A binder for the DinB-like domain-containing protein from Bacillaceae faces a chemically mixed surface. Leucine, methionine and aromatic side chains lie among histidines, arginines and serines, spread over helices and loops. Burying the greasy groups is generally favorable, but any polar neighbor that loses its water needs a new partner.

The target sequence is: MDYMDYNEQVRQQLIKSVSSLSDEQLNTWVTEGNWTIAQVLEHLYLIETSIATMIAHTLTYGVSEPVEKKPIHLTIDRSKKVEAPDFARPSDRFFSRHELEEKLHQSRQRLREVAQQANEADLETKSFSHPIFGPLNLKQWVEFVGYHEQRHLLQIEEIKAHLS

The starting design is a 76-residue helical minibinder: SEEDDEPDEEKFDEQVRALMLLFQKDPEIRKVFNEVMSGGFTPREAREIFAKYAKNQEELDLVSEVARILIYLSLH

Here is the predicted structure of the unmutated complex.
């Protein structure tokens, strides 16, 4: 599926970016009040899994009602910071790189499965709402995962610049 | 904590399934949910709006919790 090519490309860059880091570095606080690299990776897992879940149930129960495409590539921009609500904050747990890579593999597999099993017409005609962009069709939701991950890859590179 | 603990994703999956079944039964709350999700509301503001349309506390808690999660995930 060519519309997932960017997702897979960003994921390869993400794994490469953290491949040289020790588990201690992944879990190191470099800036007060900000996430560790491990927390960013767990956040990426949580978002991908949650979007895949919404897509799966929207495919089954959603209404066919086409919506206009939105400029979802804008989500890459890191100039805005949003405070994480307590209910969805990544855990303070120490994670190994292996654990996080396994979680990310699992969430990507779920996203691939829901996208591959979907009828193409349903991907383009069923939707659910994004708080900023409004309704996105399911194909754009799959693509959004890639742009969102790219935003957080930039965040990880920023954290890495502060590591010893 | 244990890596094989039941993750939040199983709970979220059950919540989304329940939400979608509620939407089939009550198209008005589905429409309100979609409008609220597109309105830029905080989770607290969203809950206040949902309270005007949910038939009971269980429905209010369900729509509010899924909205809260989706708002958080979409803003980060």
């Amino acid at each position: 599926m060519d519309y997932m090519d960017y997702n897979e490309q960003v994921r390869q860059q993400l794994i490469k970016s953290v491949s040289s880091l020790s588990d201690e570095q992944l879990n190191t606080w470099v800036t007060e009040g900000n996430w560790t690299i491990a927390q960013v990776l767990e956040h990426l897992y949580l978002i991908e899994t949650s979007i895949a879940t919404m897509i799966a149930h929207t495919l089954t129960y959603g209404v066919s009602e086409p919506v206009e495409k939105k400029p979802i590539h804008l989500t890459i921009d890191r100039s805005k910071k949003v405070e994480a609500p307590d209910f969805a904050r990544p855990s303070d747990r120490f994670f190994s790189r292996h654990e996080l890579e396994e979680k990310l593999h699992q969430s990507r597999q779920r996203l691939r499965e829901v996208a591959q099993q979907a009828n193409e017409a349903d991907l383009e005609t069923k939707s659910f709402s994004h708080p900023i962009f409004g309704p996105l069709n399911l194909k754009q939701w799959v693509e959004f995962v890639g742009y969102h991950e790219q935003r957080h890859l930039l965040q990880i590179e920023e954290i890495k610049a502060h590591l010893s | 904590s244990e890596e094989d603990d039941e993750p939040d994703e199983e709970k979220f999956d059950e919540q989304v399934r329940a939400l979608m079944l509620l939407f089939q039964k009550d198209p008005e709350i589905r429409k309100v949910f979609n409008e609220v999700m597109s309105g830029g509301f905080t989770p607290r503001e969203a809950r206040e709006i949902f309270a005007k349309y949910a038939k009971n506390q269980e429905e209010l808690d369900l729509v509010s919790e899924v909205a809260r999660i989706l708002i958080y995930l979409s803003l980060h």

Nothing here is measured; every structure and outcome is predicted. Each variant carries replacements in the binder and is compared with the parent sequence, meaning the best design so far.

The first variant changes glutamate 3 to methionine in the N-terminal loop, where the glutamate has no steady contact with the target. The predicted verdict is inconsequential. Methionine finds no partner either, which probably explains the indifference, and the parent sequence stays.

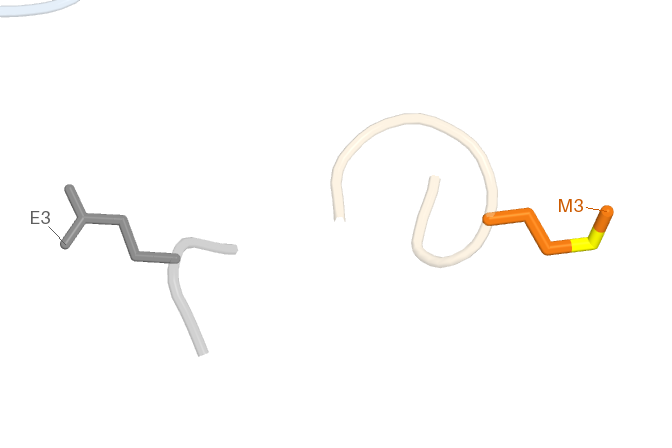
Glutamate 3 to methionine, with the old binder overlaid on the new pose and no target residue near enough to draw; close-ups show old side chains gray, new ones orange and target residues blue. Each close-up shows one of several predicted models, with close polar atoms joined by dashes; some don't hold up in repeat predictions, and the text doesn't count them.

Asparagine 34 to methionine comes paired with serine 38 to aspartate, both in helix 2. The asparagine grazes the target's Ser129, and the serine hydrogen-bonds to it. This variant is a weaker predicted binder than the parent sequence. It cannot be placed reliably on the target, and neither replacement can be singled out.

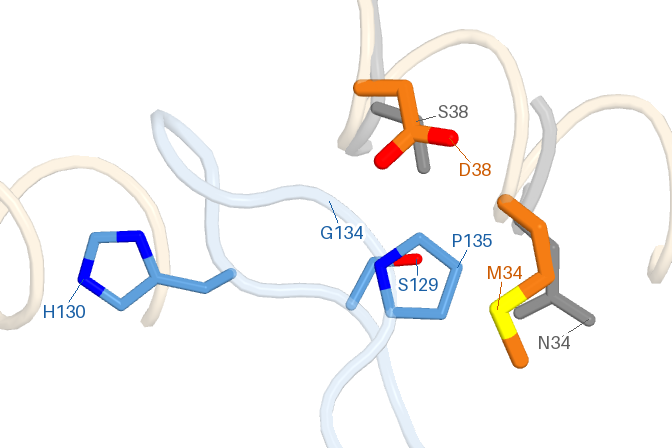
Asparagine 34 to methionine and serine 38 to aspartate, beside target Ser129, His130, Gly134 and Pro135.

Serine 38 to threonine alters the same partner of target Ser129 on its own. The prediction flags this as probably neutral for affinity. Threonine rests against target Gly134, perhaps making up for the lost hydrogen bond, and is not carried forward.

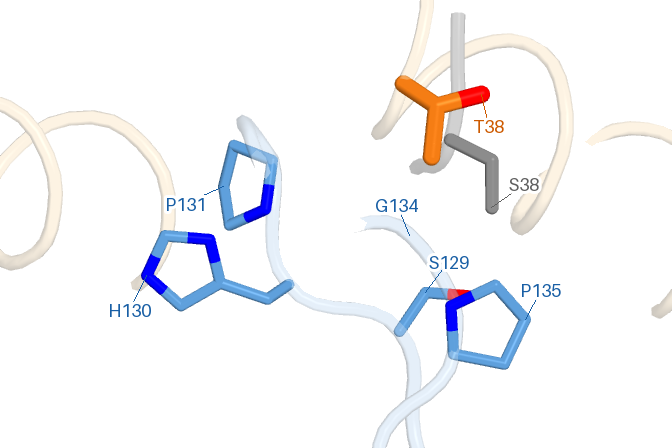
Serine 38 to threonine, near target Ser129 and Gly134.

In helix 1, phenylalanine 12 to serine accompanies valine 16 to lysine. Both original residues lie against target Thr53 and Met54, with the phenylalanine also reaching Ser50 and the valine His57. Incorporating the pair is expected to reduce affinity sharply. No dependable bound arrangement emerges. Removing a ring while pushing a charge into a hydrophobic contact is a plausible cause, though the two effects cannot be separated.

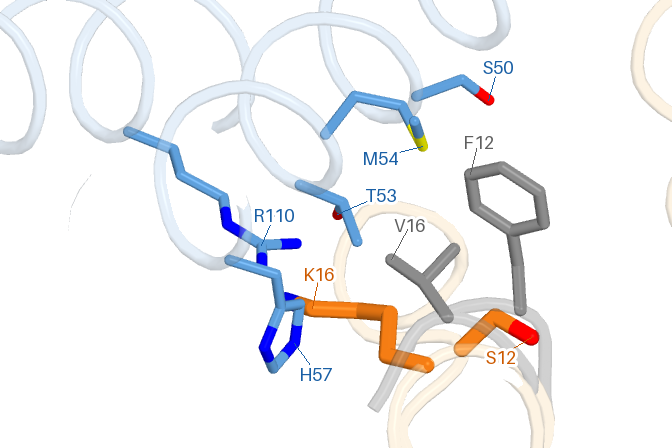
Phenylalanine 12 to serine and valine 16 to lysine, overlaid on the earlier pose beside target Ser50, Thr53, Met54 and His57.

Arginine 17 to threonine replaces a helix 1 residue that leans on target His57. In this model, the change appears to leave the binder better at binding the target. Threonine hydrogen-bonds to that histidine, and a short polar side chain may do so with less loss of freedom than a long one. Although binder Glu9 loses its hydrogen bond to target Tyr45, Thr17 joins the parent sequence.

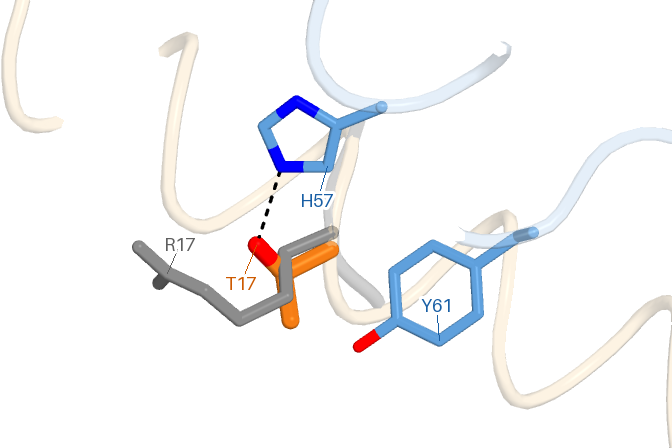
Arginine 17 to threonine, with target His57 and Tyr61.

The next variant combines glutamine 24 to tyrosine in helix 1 with serine 38 to leucine. The glutamine brushes target Tyr61, while the serine bonds to target Ser129. The computed verdict is detrimental. Tyrosine makes no lasting contact, and leucine only skims the target from His130 to Pro135. Trading a hydrogen bond for such loose contact may contribute, as may binder Phe12 slipping off target Met54.

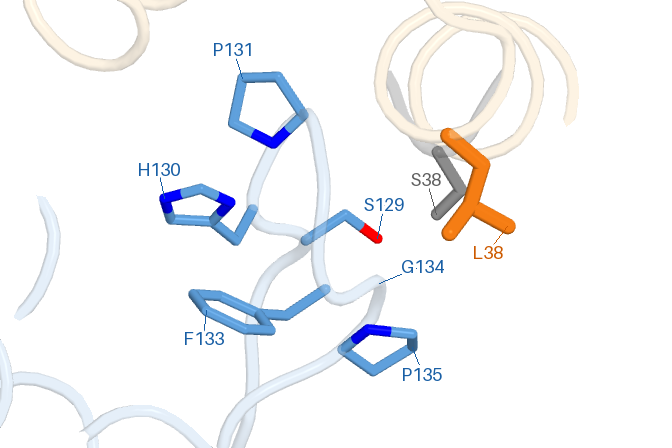
Serine 38 to leucine, near target Ser129, His130, Pro131 and Phe133.

Histidine 76 to tyrosine changes the binder's C-terminal residue, which touches target Trp35 and Ala84 and bonds through its backbone to target His148, Arg151 and His152. The variant is modelled as a weaker binder. Tyrosine keeps those bonds, adds one to target His43 and lies along target Val82 to Ala84. It leaves Trp35, but the contacts offer no clear explanation.

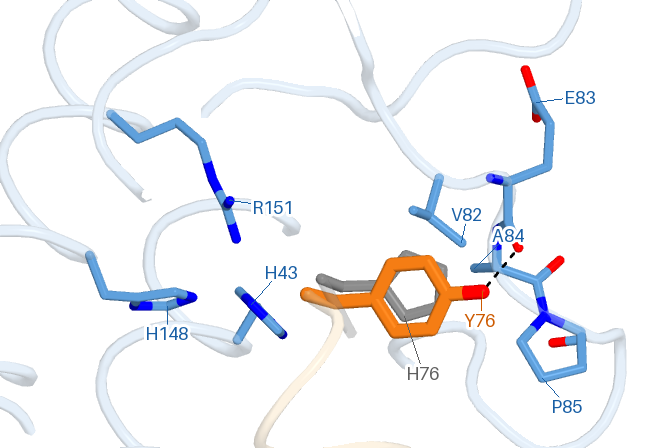
Histidine 76 to tyrosine, among target His43, Val82, Ala84, His148 and Arg151.

Aspartate 5 to phenylalanine arrives with leucine 70 to methionine. The aspartate, in the N-terminal loop, has no stable partner, while the leucine in helix 4 touches target Met54. The prediction flags a large affinity gain. Phenylalanine settles against target Leu46 and Ala88 and forms a backbone hydrogen bond with Arg89, while binder Glu6 bonds to target Ser91. Methionine keeps the leucine's contact. Anchoring the loop is an attractive explanation, but neither replacement is tested alone. Both enter the parent sequence.

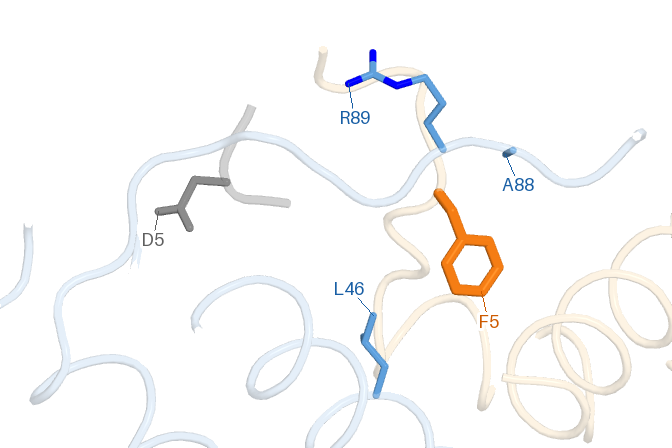
Aspartate 5 to phenylalanine, with the old binder overlaid on the new pose beside target Leu46, Ala88 and Arg89.

Another pair is aspartate 13 to histidine in helix 1 and proline 43 to histidine in helix 3. The aspartate touches target Thr53 and forms a salt bridge with Arg110; the proline meets target Phe87. Incorporating both is predicted to cut affinity greatly. The new histidines instead touch target His57 and Asp86, respectively. Losing the charge pair, the proline's nonpolar contact or both could be responsible.

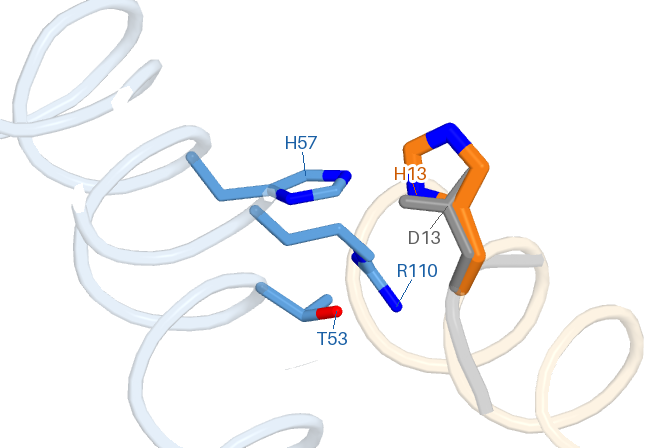
Aspartate 13 to histidine, with target Thr53, His57 and Arg110.

Asparagine 34 to glutamine lengthens a side chain that only just reaches target Ser129. In this model, the binder appears far worse at binding. Position 34 gains a backbone hydrogen bond to Ser129, but binder Phe5 and Glu6 lose their bonds to target Arg89 and Ser91. Those losses may matter, though the local contacts do not explain them.

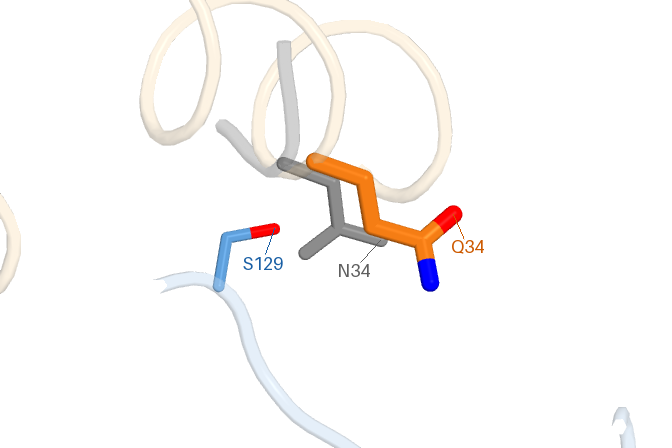
Asparagine 34 to glutamine, beside target Ser129.

Aspartate 13 to glutamine, made alone, neutralizes the partner of target Arg110. The predicted verdict is strongly detrimental. Glutamine touches target Thr53 and Arg110 and has a backbone hydrogen bond to His57, but cannot form a salt bridge. The binder's N-terminal loop also sheds contacts. Together with the histidine variant, this suggests that the negative charge matters.

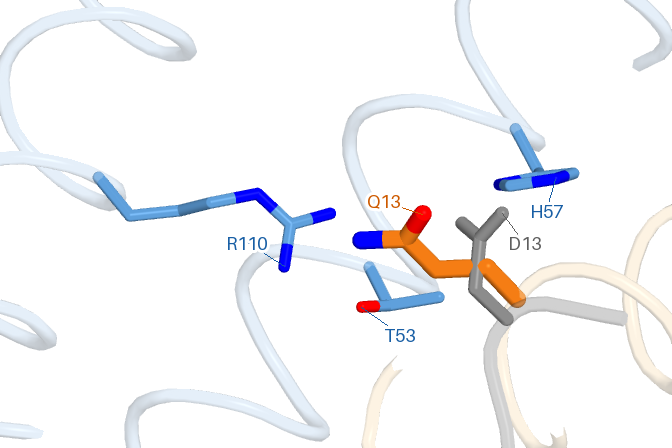
Aspartate 13 to glutamine, with target Thr53, His57 and Arg110.

Leucine 75 to phenylalanine enlarges a helix 4 residue resting on target Ile132. The variant is a much weaker predicted binder than the parent sequence. The ring keeps that contact and adds target Val82 and Pro85, so the loss has no obvious local cause. Its bulk may shift the binder, whose Glu6 now approaches the like-charged target Glu42.

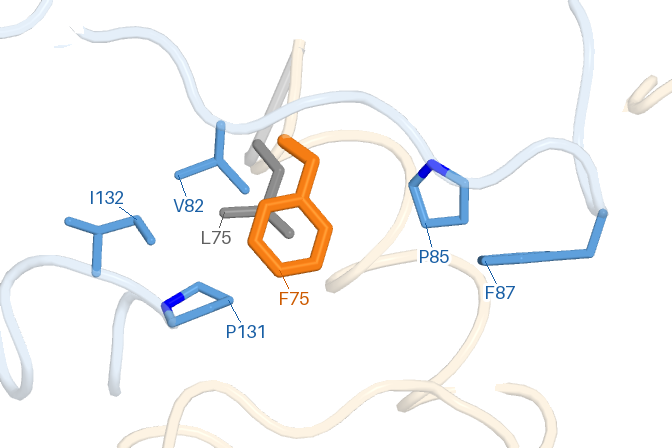
Leucine 75 to phenylalanine, among target Val82, Pro85 and Ile132.

Also in helix 4, isoleucine 71 to tryptophan replaces a residue in faint contact with target Pro131. The prediction flags a large affinity loss. Tryptophan sits more fully on the proline, but binder Ser38 loses its bond to target Ser129, and binder Glu6 again nears target Glu42. Accommodating the ring may disturb the fit elsewhere.

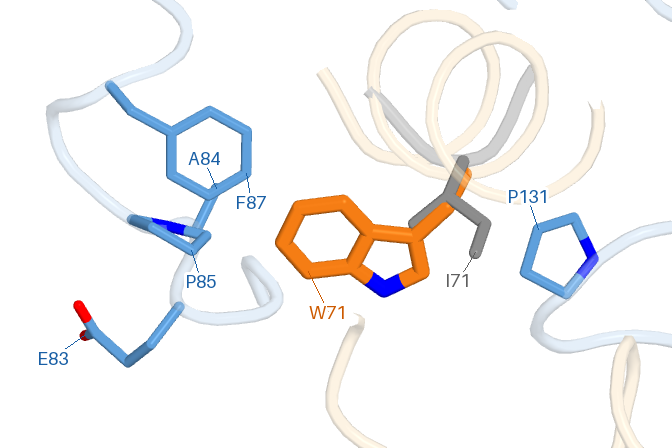
Isoleucine 71 to tryptophan, near target Pro85, Phe87 and Pro131.

Tyrosine 72 to phenylalanine removes the hydroxyl from a helix 4 ring lying against target Phe87 and Ala88. Incorporating it is expected to lower affinity steeply. The ring's contacts survive and so cannot explain the result. Farther away, binder Asp13 loses its salt bridge and binder Phe5 its backbone bond, which hints at a change in overall seating.

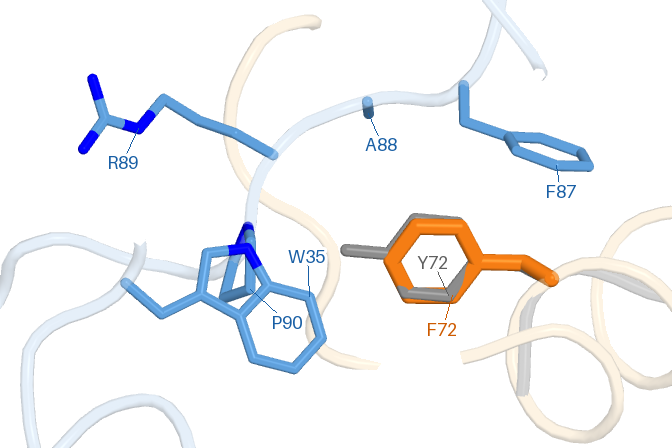
Tyrosine 72 to phenylalanine, near target Trp35, Phe87 and Ala88.

Isoleucine 69 to serine, in helix 4, is combined with histidine 76 to asparagine. The isoleucine grazes target Ser50; the histidine touches target Trp35 and bonds through its backbone to Arg151 and His152. In this model, the pair appears to leave the binder worse at binding. Serine meets target Phe87 and asparagine adds hydrogen bonds, but the Trp35 contact disappears and binder Phe5 leaves target Leu46 and Ala88. The new polar bonds may not repay the lost packing.

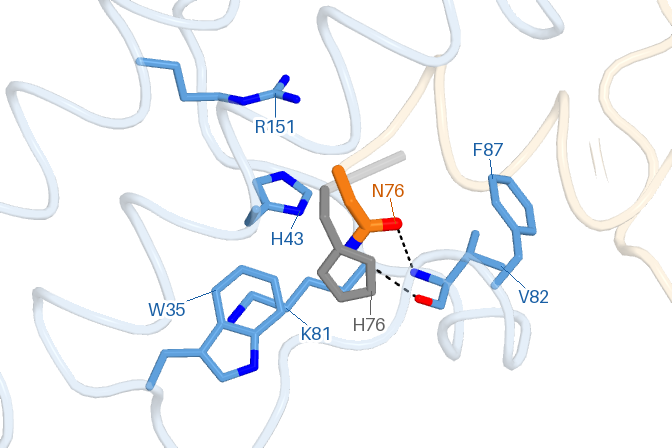
Histidine 76 to asparagine, among target Trp35, His43, Val82 and Arg151.

Aspartate 4 to valine changes an N-terminal loop residue that forms a salt bridge with target Arg89 while lying near the negative target Asp92. The computed verdict is beneficial. Valine nestles against target Arg89 and Ser91, so relief from repulsion and the new packing may outweigh the lost bridge. The replacement is kept.

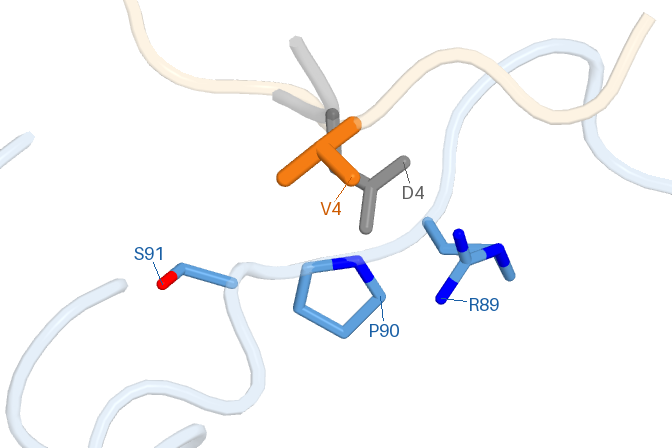
Aspartate 4 to valine, beside target Arg89, Pro90 and Ser91.

The best design overall carries Val4, Phe5, Thr17 and Met70. It has a confidently modelled interface and is predicted to bind far better than the start.

Its sequence is: SEEVFEPDEEKFDEQVTALMLLFQKDPEIRKVFNEVMSGGFTPREAREIFAKYAKNQEELDLVSEVARIMIYLSLH

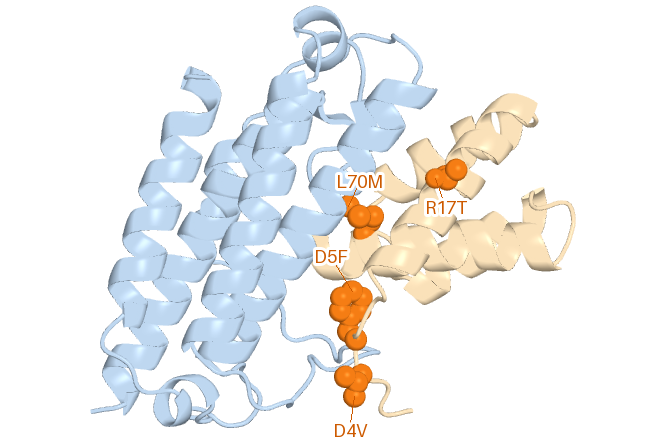
The final complex, with the target pale blue, the binder pale orange and side chains that differ from the start as orange spheres.

Against this target, the predictions favor a binder whose helix 1 combines hydrophobic packing with well-placed polar groups: Phe12 and Val16 over target Thr53 and Met54, a negative Asp13 facing target Arg110, and a short hydrogen-bonding Thr17 at target His57. They favor a nonpolar Val4 in the loop running along target Arg89 and Ser91, plus aromatic Phe5 and flexible Met70, which are supported only as a pair.

Elsewhere in the binder, the predictions favor keeping Asn34, Tyr72 with its hydroxyl, His76 against target Trp35, and a small hydroxyl-bearing residue at position 38. They argue against neutralizing position 13, making positions 12 and 16 polar together, or exchanging aliphatic Ile71 and Leu75 for large rings. Extra contacts at one position often come with losses at another, so each replacement is best judged across the whole interface.